# Side-chain changes in a minibinder for Vibrio glutathione peroxidase

The binder covers a surface of Vibrio glutathione peroxidase built mostly from loops, where aromatic rings lie among polar and positively charged side chains. The binder itself is a helical protein of 70 residues. All structures and binding changes described here are a computational model's predictions, not observations.

Target sequence: MVRTSFLSIFALAIFLQPYSFAANCPELLNVEQRLLNSNKTINLCDEFKGKTLLVVNTASQCGYTSQFKELEQLYQTYKDKGFAVIGFPSNDFHQDRGSEKQTANICYLDYGVTFPMMARTSLSGSQANPVFANIMQQAHVTPKWNFYKYLIDKHGQVVAIFPSSTSPTGQSITHAVEQQL

Starting binder: NKEAQIKEFKGQMEYEVKKGLENDPEARQMLKDMIKENFGVETDEDAEALAELMKDPEVREEMLEELRKQ

Here is the predicted structure of the unmutated complex.
Amino acid sequence: MVRTSFLSIFALAIFLQPYSFAANCPELLNVEQRLLNSNKTINLCDEFKGKTLLVVNTASQCGYTSQFKELEQLYQTYKDKGFAVIGFPSNDFHQDRGSEKQTANICYLDYGVTFPMMARTSLSGSQANPVFANIMQQAHVTPKWNFYKYLIDKHGQVVAIFPSSTSPTGQSITHAVEQQL
Amino acid sequence: NKEAQIKEFKGQMEYEVKKGLENDPEARQMLKDMIKENFGVETDEDAEALAELMKDPEVREEMLEELRKQ
């Protein structure tokens, strides 16, 4: 009479289900953000957890504004492989003037952007958007101009930073993105 | 002439960085006027804010790179 021990082992194994149902929300994504020219708010973790991300501070009246087209091309190339671009318009460098509607018309209508754009925000200082505050805490940099790009891995870590002049479709960015897919 | 435009703007930026010991409001206004012309900035208040950001050498280099791109 030594066979009652086997049923207890099977029952214990059933109760040890994995804990890792993407409940791990990186601090960088554990925020709500309003969408550009909208009253709709999204939770970035619900939308982007587990994805490789390119976070970009943007402007609609900048010499680099044509990079919206290249950012869209990058997004279309990799979106089905767990990649997204997230744009954050900012007037911190005084090149995103006027209403959010004017910014939205430029990026959505003129450049055909389909990746998510957030509400206009501040990038540094005490009023910094929480996403950019987290990037500063991780990497000790703030954007120095429009169209800085921050590559964020699937675990929410800043793994690369690209200045304004770096082409979104250039080999340095495409190679870095591919290494994180 | 793009090269002359870049050289003139760079020269004015470097002068403004050096003048910390002297008040030169005419030179400051020239820099703000160049900022408005070269970057499409509309008001003196916004140009003044950018001129303050130009104390950071990385910001100055980014502005020169944008001007080269134009």

Each mutant is made from the best design so far, called the template, and compared with it.

## E66->D

What happens to affinity when E66->D is introduced into the binder? Predicted affinity rises, and this mutant becomes the template.

The shorter acid in helix 4 keeps hydrogen bonds to the target's W145 and G63 backbone but gives up the one to Q95. Elsewhere, binder E62 gains a hydrogen bond to target Y64, binder F39 switches its backbone bond from target Q95 to R97, and binder E42 loses its salt bridge to R97. Aspartate may let the whole interface settle more comfortably.

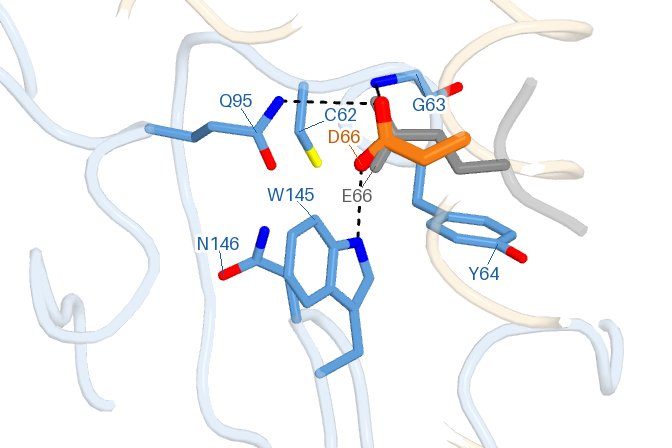
E66->D, with the old side chain gray, the new one orange, and target residues including G63, Q95 and W145 blue. Each close-up shows one of several predicted models, with close polar atoms joined by dashes; the text goes by what most predictions agree on, which may be fewer bonds.

## E62->P

Is the interaction likely to be reinforced by E62->P? No, it is predicted to be severely undermined.

In helix 4, E62 hydrogen-bonds to the target's Y64, Y148 and S164. With proline, the binder cannot be placed reliably. Proline cannot supply those side-chain bonds and probably distorts the helix too.

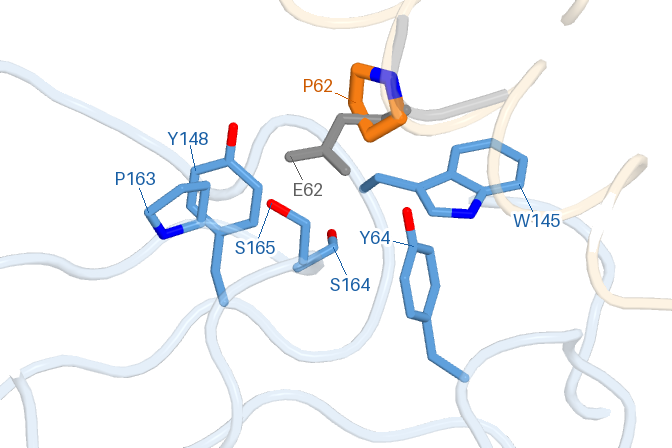
E62->P beside target Y64, W145, Y148 and S164.

## Q70->Y

Is Q70->Y an upgrade? No, it is a large predicted downgrade.

The binder's terminal glutamine only grazes target G63 and Q95. Tyrosine lies against target Q61, C62 and G63 and hydrogen-bonds to the Q61 backbone. These added contacts do not explain the decline.

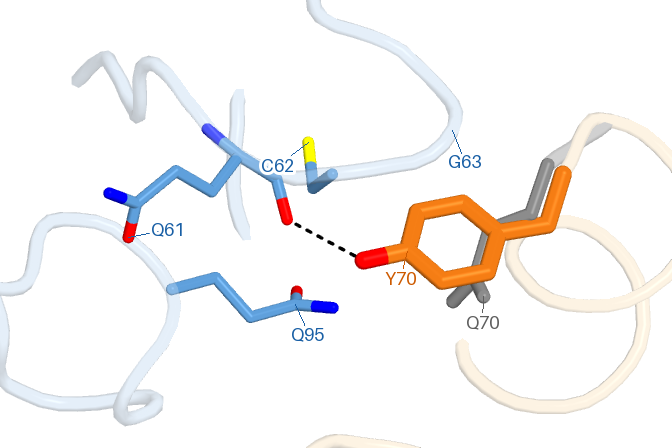
Q70->Y near target Q61, C62, G63 and Q95.

## E65->F

How does affinity respond to E65->F? Computed affinity falls.

The glutamate in helix 4 rests against target Y64, whereas phenylalanine hardly reaches it. Binder D66 also loses contact with target C62. Aromatic rings can pack well together, but the geometry here apparently does not allow it.

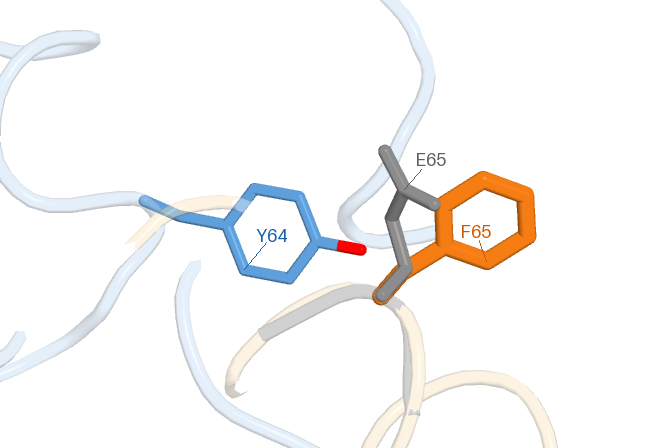
E65->F next to target Y64.

## F39->T

Is F39->T likely to strengthen the interaction? No, binding is expected to be much weaker.

F39, in helix 2, leans on target W145 and bonds through its backbone to target R97. Threonine merely brushes R97. Binder V59 gains contact with W145, but binder E62 loses its bond to target Y64. A small, branched side chain seems unable to replace the ring.

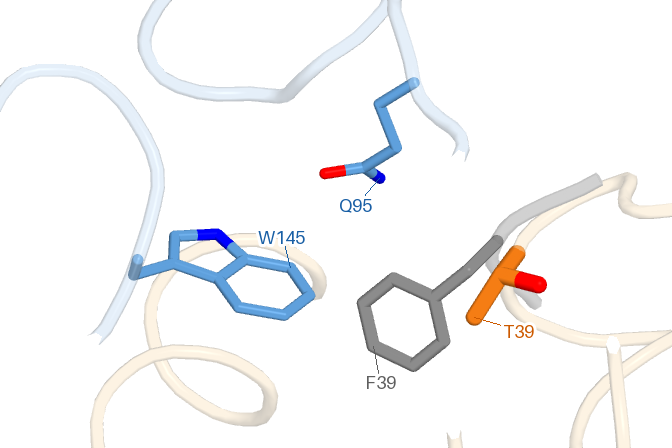
F39->T with target Q95 and W145.

## E62->D

Is E62->D an upgrade? No, it is modelled as a downgrade.

Aspartate still touches target W145 and bonds to Y148, but the bonds to Y64 and S164 disappear. Since the charge is unchanged, glutamate's extra reach probably matters.

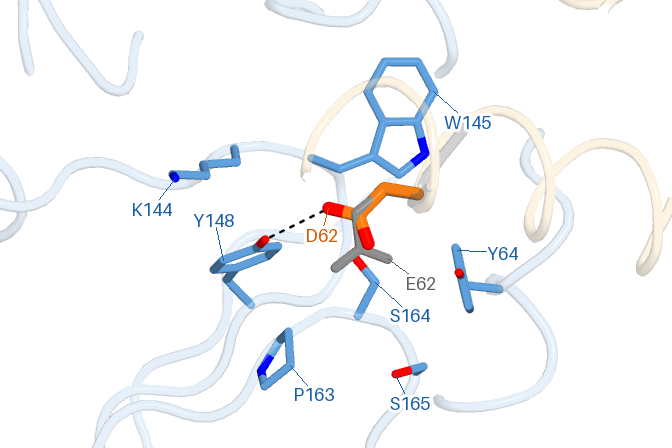
E62->D among target Y64, W145, Y148 and S164.

## A49->E

What does A49->E do to affinity? Predicted affinity rises, and the change joins E66->D in the template.

Alanine at this helix 3 position has no persistent contact in the preceding template. Glutamate hydrogen-bonds to target H94, and binder F39 gains contact with target Q95. A longer side chain that accepts hydrogen bonds plausibly suits the histidine ring.

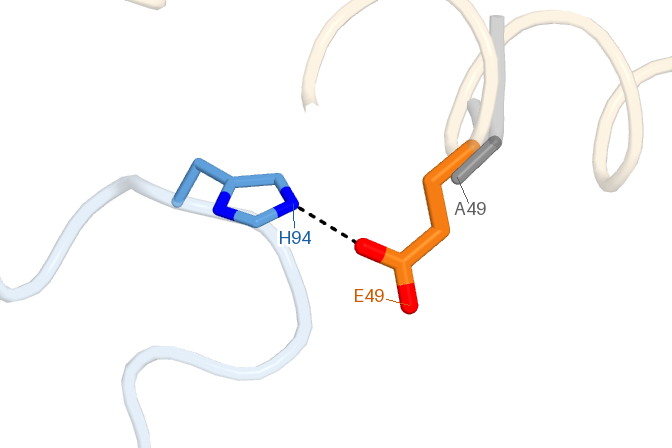
A49->E beside target H94.

## F39->V

Is the interaction likely to be reinforced by F39->V? No, it is predicted to suffer greatly.

Valine keeps contact with target Q95 but not W145, and binder residues 39 and 40 lose their backbone bonds to target R97. Valine is nonpolar yet fares poorly like threonine, suggesting that this position needs phenylalanine's size and shape.

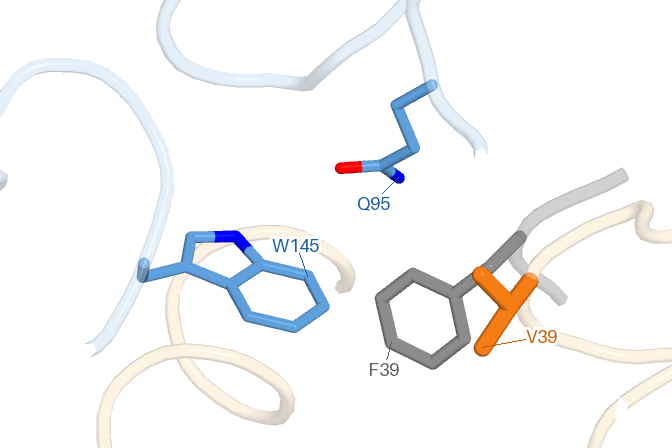
F39->V with target Q95 and W145.

## D46->P

Does D46->P improve the binder? No, it is a steep predicted downgrade.

D46, in helix 3, sits against target H94. The mutant has no dependable bound arrangement, so its contacts are unknown. Proline's rigid ring may disturb the local backbone.

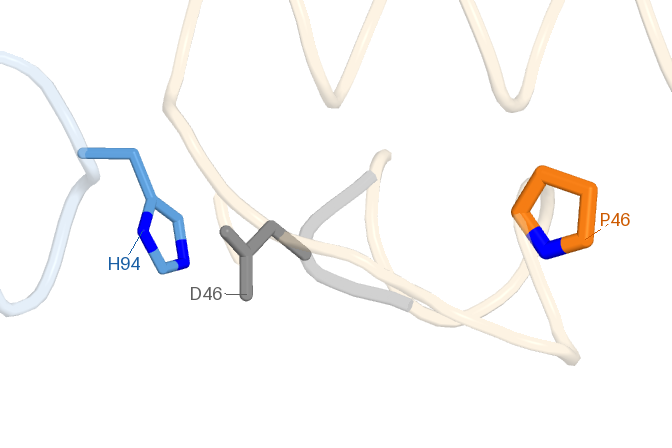
D46->P laid onto the template's pose near target H94.

## E62->R

What happens to affinity with E62->R? Modelled affinity falls.

Arginine lies against target W145 and Y148 and makes a backbone bond to Y64, but glutamate's side-chain hydrogen bonds are gone. Binder E58 gains a bond to target Y148 while losing its salt bridge to K144. Together with the proline and aspartate mutants, this suggests that position 62 needs both an acid and enough length.

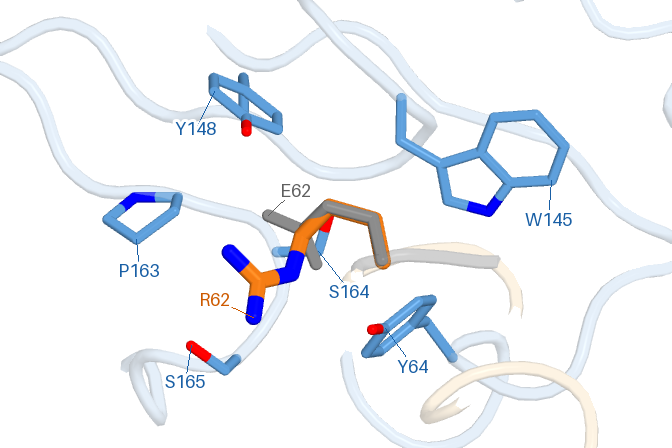
E62->R among target Y64, W145, Y148 and S164.

## E58->D

Is E58->D likely to reinforce the interaction? No, predicted binding stays about the same, and the template keeps E58.

Either acid at this helix 4 position rests against target K144 and forms a salt bridge with it. The flexible lysine can probably accommodate both lengths.

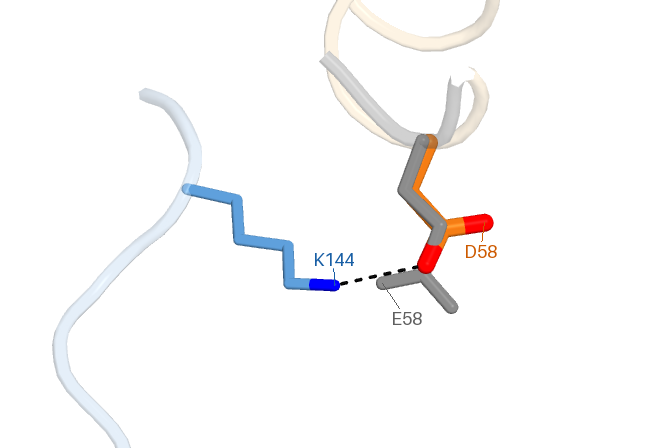
E58->D next to target K144.

## V41->E

Is V41->E an upgrade? No, it is computed to be a major downgrade.

This loop valine scarcely meets target H94. Glutamate packs against it, hydrogen-bonds to it and forms a salt bridge with target R97, while binder F39 loses contact with target Q95. The contacts do not account for so large a drop. One possibility is that valine helps hold the binder's own fold together.

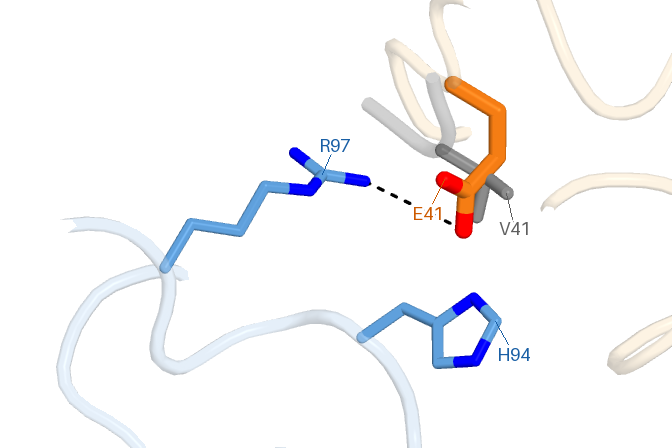
V41->E with target H94 and R97.

## M63->V

How does M63->V affect affinity? It is expected to fall.

Both side chains touch target W145 from helix 4, but with valine, binder F39 and D66 no longer pack against that ring. The long, flexible methionine may help seat the tryptophan among its neighbours.

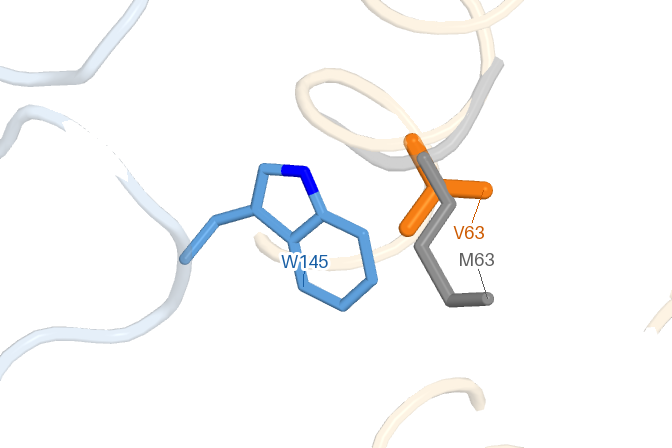
M63->V beside target W145.

## D56->W

Is the interaction likely to be strengthened by D56->W? No, it is predicted to be sharply weakened.

From a binder loop, D56 forms a salt bridge with target K144. Tryptophan finds no lasting partner, binder E58 loses its own bridge to K144, and binder F39 lets go of target Q95 and R97. Replacing charge with bulk seems to unsettle the wider interface.

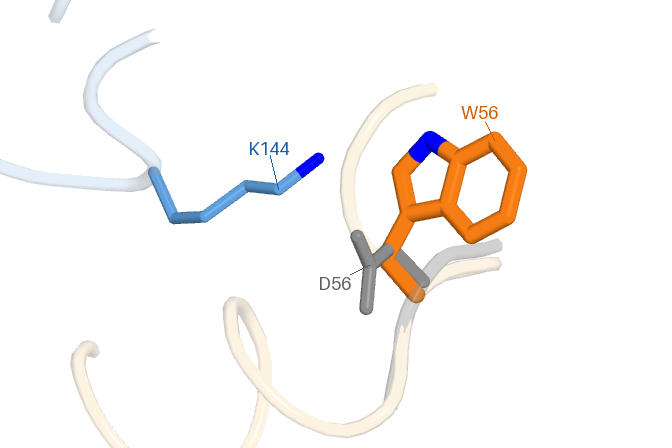
D56->W near target K144.

## Q70->Y with E49 present

Is Q70->Y an upgrade on the template that now carries E49? No, it is a predicted downgrade.

Tyrosine rests on target C62 and G63, replacing glutamine's glancing contacts, this time without the bond to target Q61. Again the contacts leave the decline unexplained.

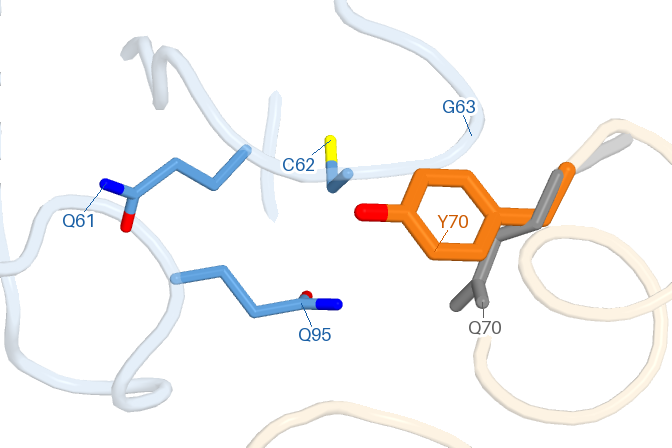
Q70->Y with target Q61, C62, G63 and Q95.

## The resulting design

The best design carries E66->D and A49->E. It is predicted to bind far better than the starting binder, and its interface is modelled with confidence.

Final binder: NKEAQIKEFKGQMEYEVKKGLENDPEARQMLKDMIKENFGVETDEDAEELAELMKDPEVREEMLEDLRKQ

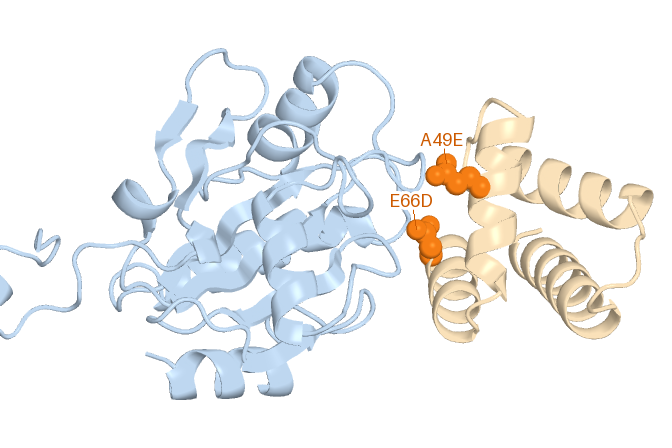
The final complex, with the target pale blue, the binder pale orange, and the changed side chains E49 and D66 as orange spheres.

## What this target wants from a binder

The predictions favor surrounding target W145 with the nonpolar side chains of binder F39, L50 and M63, while binder L50 and L53 cover target F93. They also favor acids of the right length: glutamate at binder position 62 to reach target Y64, Y148 and S164, and aspartate at 66 to bond with the target's W145 and G63 backbone.

Around this core, target H94 is served by binder D46 and E49, and target R97 by the backbone of binder F39 and G40. Target K144 pairs with acids at binder positions 56 and 58, and either length works at 58.

The predictions disfavor small branched residues at binder positions 39 and 63, proline at 46 or 62, aspartate or arginine at 62, glutamate at 41, and the aromatic replacements tried at 56, 65 and 70. As positions 41 and 70 show, extra contacts alone do not ensure better predicted binding.